# Shaping a nanobody against CyaY

The target is CyaY, an iron-sulfur cluster assembly protein from Rhodocyclales. The binding site covers a helix near its C-terminus, the loops at either end and part of a neighboring strand.

Target sequence: MEENEFNGLAEKVLAEIEAGLERSGADLDFELGAGGVLEVEFADGAKMVINRHAASREIWVAARSGGFHFRHDGSAWRDTRDGAELFAKLEALVSAQVGEPVTLR

Starting nanobody: QVQLVESGGGLVQAGGSLRLSCAASGFTGPPDIMAWYRQAPGKEREWVAAIIPQGNNTKYADSVKGRFTISRDNAKNTVYLQMNSLKPEDTAVYYCYVISEDRYWGQGTQVTVSA

Modelled complex:
């Protein structure tokens, strides 16, 4: 995957995640910084960081439970270890932290 | 191919009960979250009840606490919603929602509660 294509896909998905967090109404704060780093803070002070890593062509998610890496397979962003879809993983992580179901898309 | 099949909807008088079922098949791993959502005409879809994987926790929307019970049968990959003391405001299409390797929605089952 070319870097320009990766950057376009990554920018799009980060914007989609941000919009989903805004629509969710969940008890959390978030900010998408100018450098393309989406930071999420939960009510208990826990943090989740969603970032792009251009060299590897990956989206990286750092959460309380660990680090996750996603690569685009042409249709969706997939976890490089278990193949899980990005929004499925994010919804599971956010829901577990908030303590109620959260949908992002 | 993943399939979610809801059943158990119908017409019931206020104060009555219904039990919804969602039979799930085709997953490559165990579900992380199993939930029921509902959507009334002209309103946004809202969550009703969920099983969150950590500690097998059940969670309910305030509007249904004490009246609805979510449960699962892991051997059958089926999630249930027992709905008691039904009210007209519970009228909606009820959707099964499962998060596993991906996010899956059922097609919905209609619940209508008459006064």
């Amino acid at each position: 995957m070319e870097e320009n294509e990766f950057n376009g896909l990554a920018e799009k998905v980060l914007a989609e995640i941000e919009a989903g967090l805004e629509r969710s109404g969940a008890d959390l704060d978030f900010e998408l910084g100018a450098g393309g780093v989406l930071e999420v803070e939960f009510a208990d002070g826990a943090k989740m960081v969603i970032n792009r890593h251009a060299a590897s062509r990956e989206i990286w998610v750092a959460a309380r439970s660990g680090g996750f890496h996603f690569r685009h397979d042409g249709s969706a962003w997939r976890d490089t270890r278990d193949g899980a879809e990005l929004f499925a993983k994010l919804e599971a992580l956010v829901s577990a932290q908030v303590g109620e179901p959260v949908t992002l898309r | 191919q993943v399939q979610l099949v809801e059943s158990g909807g119908g017409l019931v008088q206020a104060g009555g009960s219904l039990r919804l079922s969602c039979a799930a098949s085709g997953f490559t791993g165990p579900p992380d979250i199993m939930a029921w959502y509902r959507q009334a005409p002209g309103k946004e879809r809202e969550w009703v009840a969920a099983i969150i994987p950590q500690g097998n926790n059940t969670k309910y929307a305030d509007s249904v606490k004490g009246r609805f019970t979510i449960s699962r049968d892991n051997a059958k990959n089926t999630v249930y919603l027992q709905m008691n003391s039904l009210k007209p405001e519970d009228t909606a299409v009820y959707y099964c929602y499962v998060i596993s390797e991906d996010r899956y929605w059922g097609q919905g089952t209609q619940v209508t509660v008459s006064a």

All structures and outcomes here are computed rather than measured, and real binding may differ. Numbering is sequential along each chain, and residues belong to the nanobody unless labeled as the target's.

At the start, CDR3 lies against the target's Arg78, Glu85, Ala88 and Glu91, while CDR2 and the framework meet the stretch from target Ala96 to Thr103. Each candidate is made from and compared with the parent, the best design so far.

## CDR3 and the ends of the helix

Ser100→Phe replaces a CDR3 serine that only grazes target Ala88. Predicted binding is weaker. The model finds no reliable pose, and one possible reason is a lack of room for the ring.

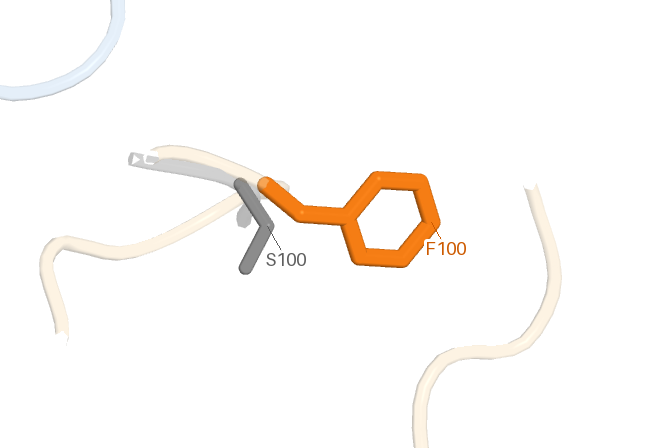
Ser100→Phe, with no target residue near enough to draw; close-ups show old side chains in gray, new ones in orange and target residues in blue. These views use one predicted model apiece and draw its polar contacts as dashes; the text follows the consensus of the predictions, so the two can differ.

Glu101→Leu alters a CDR3 residue whose backbone hydrogen-bonds to that of target Glu85. The swap is computed to be favorable and enters the parent. Leucine keeps the bond and packs against target Ala84, although Asp102 stops packing against target Glu85. A nonpolar side chain probably suits this acidic loop better than another negative charge.

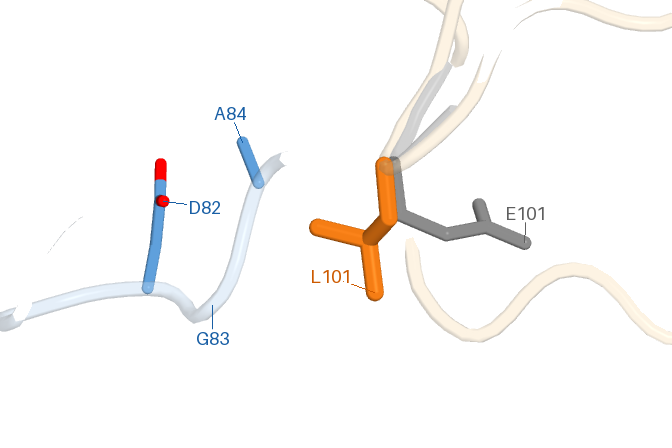
Glu101→Leu beside target Asp82, Gly83 and Ala84.

Pro53→Gly/Gln54→Glu/Leu101→Ala changes that leucine and two CDR2 residues: Pro53 has no lasting contact, and Gln54 brushes target Ala96. Computed binding goes down sharply, with no dependable pose. A looser CDR2, the added charge or lost leucine packing could each contribute.

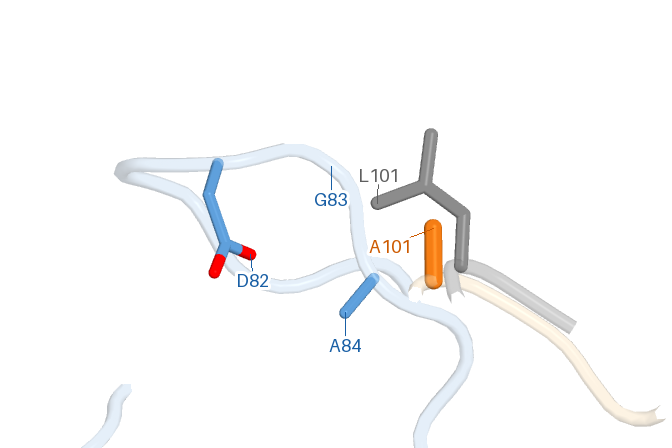
Leu101→Ala beside target Asp82, Gly83 and Ala84.

## The CDR loops around the rim

Ile33→Val shortens a CDR1 residue in light contact with target Glu91, Ala92 and Ser95. By the model, this candidate is more likely to bind, and it becomes the parent. Valine still skims target Ala92 and Ser95, so the contacts offer little explanation.

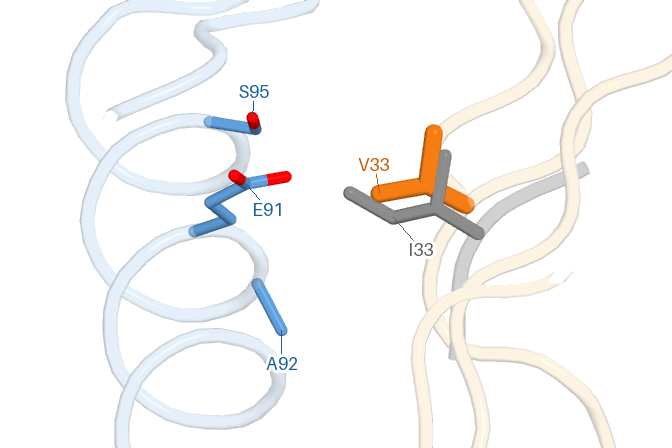
Ile33→Val facing target Glu91, Ala92 and Ser95.

Asn57→Arg lengthens a CDR2 residue that has no persistent partner. It is predicted to destabilize the complex greatly. Arginine hydrogen-bonds to the backbone of target Gly99, but framework Trp47 loses its packing against target Glu100. The new bond may come at the expense of the surrounding fit.

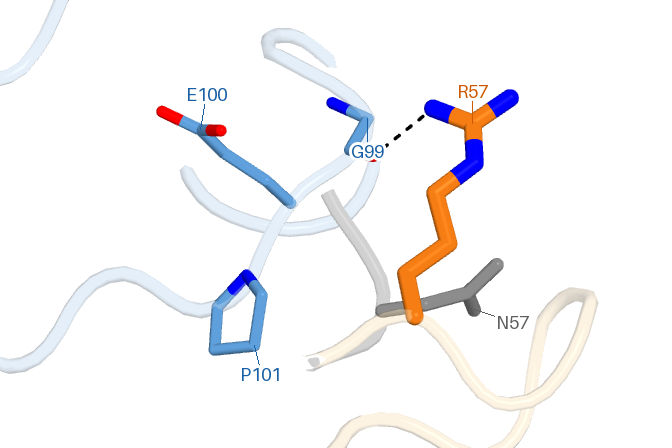
Asn57→Arg near target Gly99, Glu100 and Pro101, with the old binder laid onto the new pose.

Gly55→Trp/Leu101→Arg/Asp102→His replaces a CDR2 glycine grazing target Ala96, the leucine on target Ala84 and a CDR3 aspartate that forms a salt bridge with target Arg78 while lying near the like-charged target Glu85. Predicted binding is far weaker, and the nanobody cannot be placed with confidence. Removing the aspartate's charge is a plausible cause, but so is either other swap.

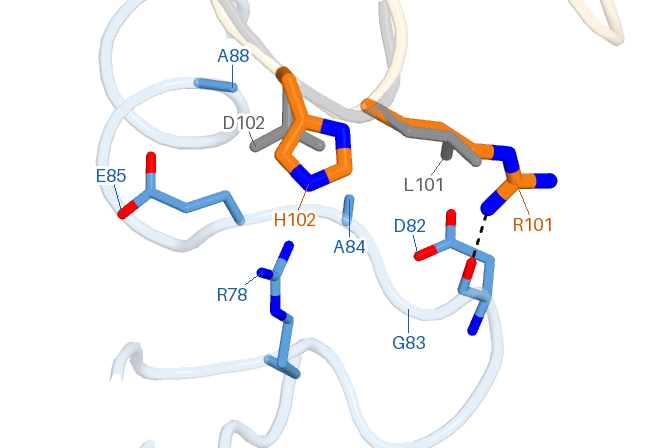
Leu101→Arg/Asp102→His near target Arg78, Asp82, Ala84 and Glu85.

Met34→Leu/Pro53→Gly/Asn57→Arg changes CDR1 and CDR2 residues that make no steady contact with CyaY. Computed binding goes up, and all three swaps are carried forward. The new residues form no lasting contacts either, leaving the gain unexplained. Arg57 was very unfavorable alone, so its effect may depend on how the other swaps shape the loops.

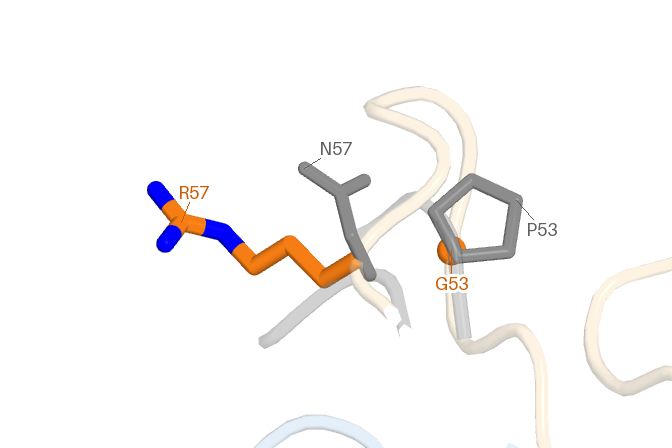
Pro53→Gly/Asn57→Arg, with no target residue close enough to draw.

Asn56→Gly removes a CDR2 side chain with no regular target partner. Predicted binding is about the same, and the parent stays. Glycine also lacks a partner, suggesting that this side chain matters little.

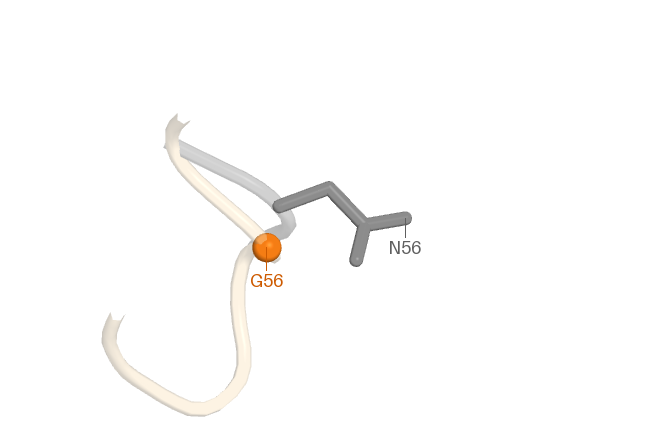
Asn56→Gly, with no target residue in drawing range.

Gly29→Thr adds a side chain at a CDR1 position that does not engage CyaY. The swap is computed to be roughly neutral and is not kept. Threonine likewise finds no stable contact, which probably accounts for the result.

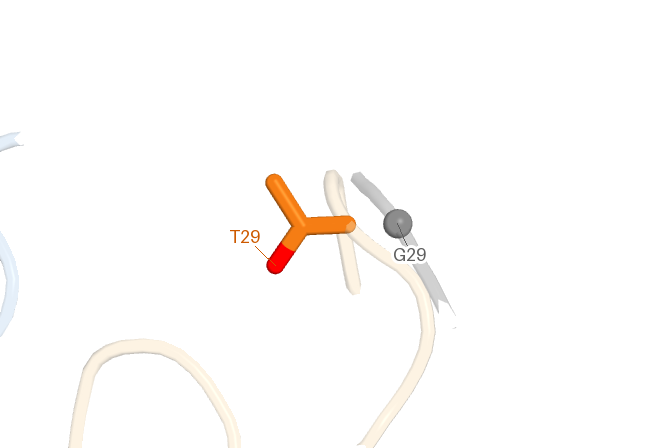
Gly29→Thr, with no target residue near enough to show.

## The face of the helix

Val33→Ile/Ile99→Leu/Asp102→Gly changes the valine skimming target Ser95, a CDR3 isoleucine packed against target Ala88 and Glu91, and the aspartate paired with target Arg78. The model rates this candidate much less likely to bind. Ile33 rests on target Ser95 and Leu99 adds target Ala92, but the salt bridge disappears. Tyr97 also loses its packing with target Thr103, as does Arg103 with target Phe87. These losses appear to outweigh the added packing.

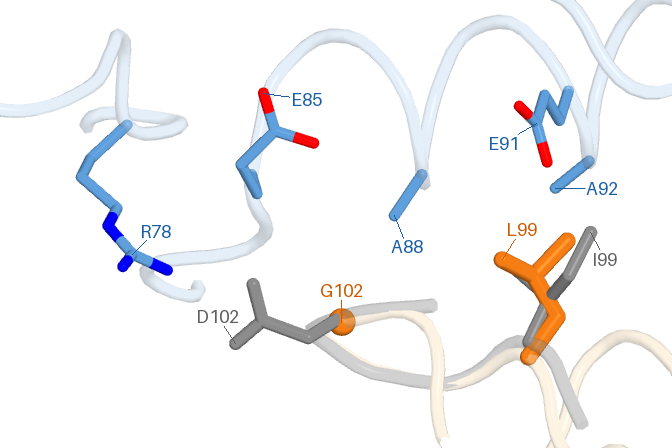
Ile99→Leu/Asp102→Gly with target Arg78, Glu85, Ala88, Glu91 and Ala92.

Leu101→Ala, now on its own, trims the side chain lying against target Ala84. Computed binding goes down. The backbone bond to target Glu85 survives while the packing is lost, which suggests that leucine contributes more than the mere absence of a charge.

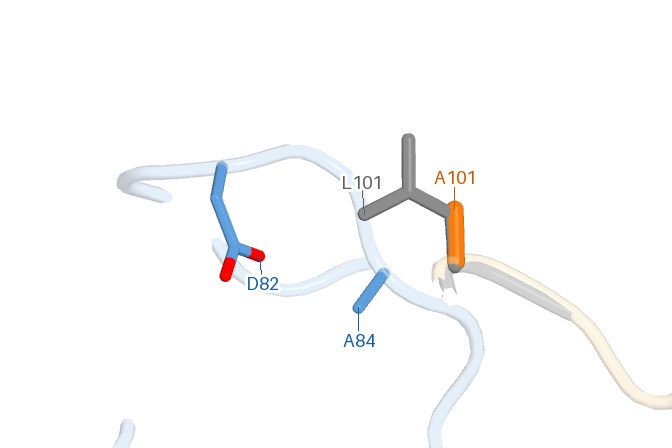
Leu101→Ala next to target Asp82 and Ala84.

Gly55→Asp/Thr58→Ile/Arg103→Leu alters two CDR2 residues with no steady contact in this parent, plus a CDR3 arginine. That arginine forms salt bridges with target Glu85 and Glu91 and lies against target Phe87, Ala88 and Glu91. The combination is predicted to stabilize the complex and becomes the parent. Leu103 keeps the packing without the salt bridges, while Asp55 and Ile58 stay unengaged. Nonpolar coverage may be what matters at position 103, though no single swap can be credited.

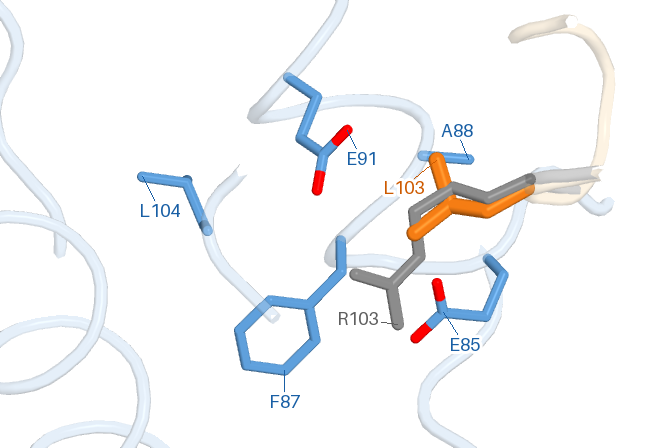
Arg103→Leu among target Glu85, Phe87, Ala88 and Glu91.

Ile99→Met replaces a branched side chain that now sits against target Ala88, Glu91 and Ala92. The swap is computed to be highly unfavorable. Methionine retains only target Glu91, and Ile52 loses contact with target Ser95. Compact isoleucine probably fits over the helix's small alanines better than a long, flexible chain.

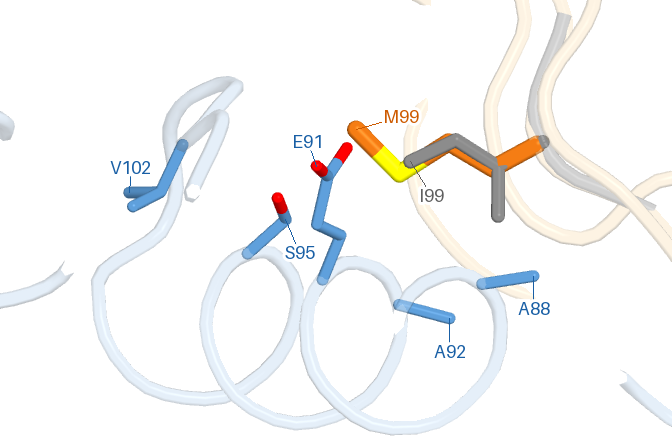
Ile99→Met with target Ala88, Glu91, Ala92 and Ser95.

Asp32→Glu extends a CDR1 residue resting on target Ala92. Computed binding is essentially unchanged, so aspartate stays. Glutamate offers the same charge and contact, and its extra length seems to be tolerated.

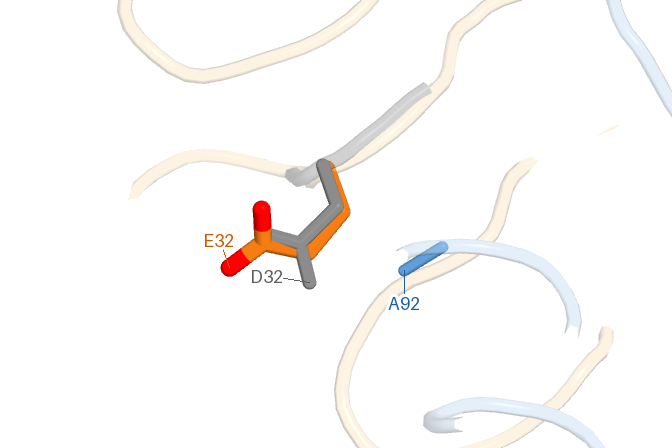
Asp32→Glu beside target Ala92.

Val33→Thr/Ile99→Ala/Leu103→Val changes the valine near target Ser95 and the two side chains that together cover target Phe87, Ala88, Glu91 and Ala92. Predicted binding is weaker. Thr33 still skims target Ser95, but Ala99 only brushes target Ala88, and Val103 packs against that residue alone. A new contact between Trp105 and target Thr103 apparently cannot make up for the thinner coverage of the helix.

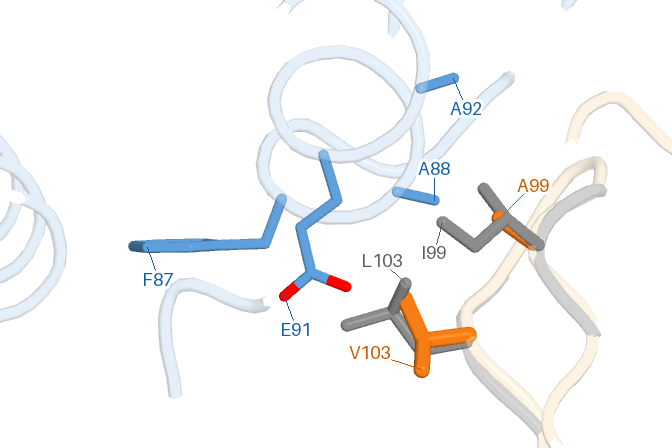
Ile99→Ala/Leu103→Val over target Phe87, Ala88, Glu91 and Ala92.

## The loops flanking the helix

Ile52→Val/Tyr97→Trp/Ile99→Val spans CDR2 and CDR3. Ile52 lies against target Ser95 and Glu100, Tyr97 hydrogen-bonds to target Glu91 and touches target Thr103, and Ile99 covers the helix. By the model, binding is far less likely, and no trustworthy pose emerges. Tryptophan lacks tyrosine's hydroxyl and the valines have less reach, any of which could be responsible.

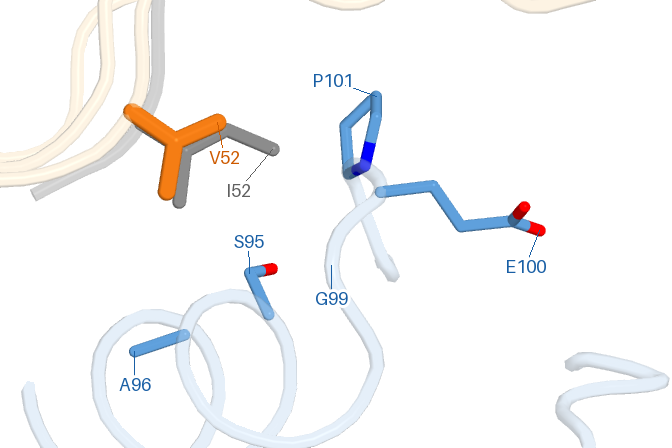
Ile52→Val near target Ser95, Ala96 and Glu100, with the variant laid onto the parent's pose.

Leu101→Ile reshapes the side chain on target Ala84. Predicted binding holds about level, and leucine is retained. Isoleucine preserves that packing and the backbone bond to target Glu85, and also reaches target Gly83. Nonpolar bulk seems to matter more here than exact branching.

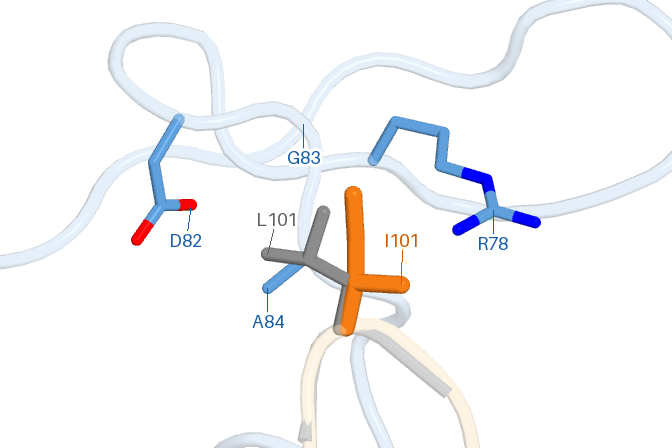
Leu101→Ile near target Arg78, Asp82, Gly83 and Ala84.

Asp32→Asn/Ala50→Ile/Asp102→Leu changes the aspartate on target Ala92, a CDR2 alanine against target Pro101 and the salt-bridge partner of target Arg78. The candidate is predicted to destabilize the complex severely, and its pose is uncertain. Crowding at position 50 and loss of the charge pair are both reasonable suspects.

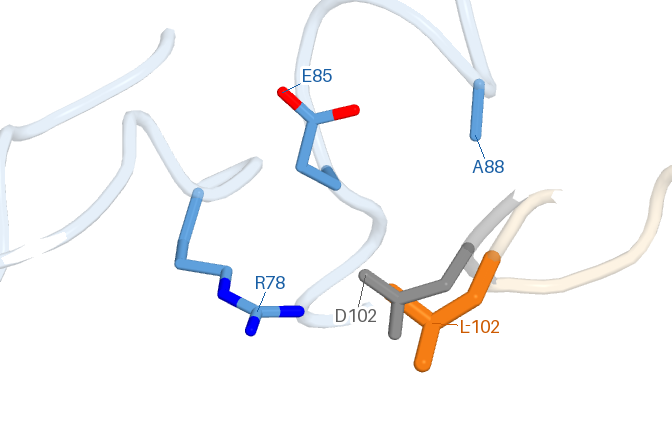
Asp102→Leu with target Arg78, Glu85 and Ala88.

## The interface as a whole

The best design carries Ile33→Val/Met34→Leu/Pro53→Gly/Gly55→Asp/Asn57→Arg/Thr58→Ile/Glu101→Leu/Arg103→Leu. Its predicted binding is far stronger than that of the starting nanobody. The interface is modeled with confidence, and Arg57 now hydrogen-bonds to the backbone of target Ala96.

Final nanobody: QVQLVESGGGLVQAGGSLRLSCAASGFTGPPDVLAWYRQAPGKEREWVAAIIGQDNRIKYADSVKGRFTISRDNAKNTVYLQMNSLKPEDTAVYYCYVISLDLYWGQGTQVTVSA

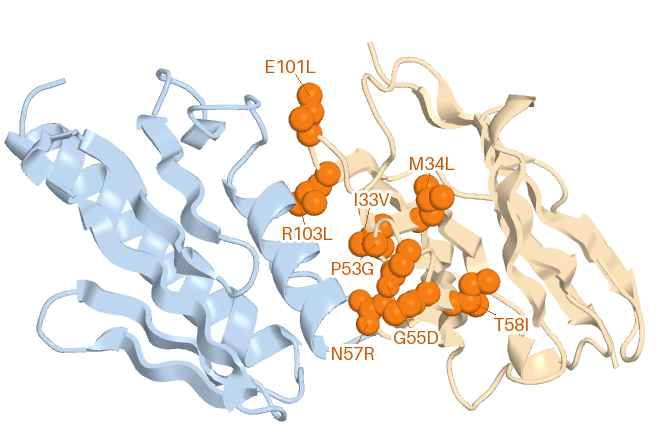
The final complex, with CyaY in pale blue, the nanobody in pale orange and side chains that differ from the start as orange spheres.

Although the site is acidic, the predictions favor medium-sized nonpolar side chains in CDR3: isoleucine at 99 over target Ala88 and Ala92, leucine or isoleucine at 101 on target Ala84, and leucine at 103 against target Phe87, Ala88 and Glu91.

They also favor keeping the polar links from Asp102 to target Arg78, from Tyr97 to target Glu91, and from the backbone of residue 101 to target Glu85. Beyond the helix, aromatic Tyr37 and Trp47, small Ala50 and aliphatic Ile52 cover target Glu100, Pro101 and Thr103. The case for positions 50, 52, 97 and 102 is less direct, since they change only alongside other swaps.

The predictions argue against phenylalanine at 100, methionine at 99, alanine at 101, and combinations that remove Asp102 or shrink the side chains covering the helix. They favor arginine at 57 only in company with other loop swaps, so a new hydrogen bond is best weighed against the packing it may displace.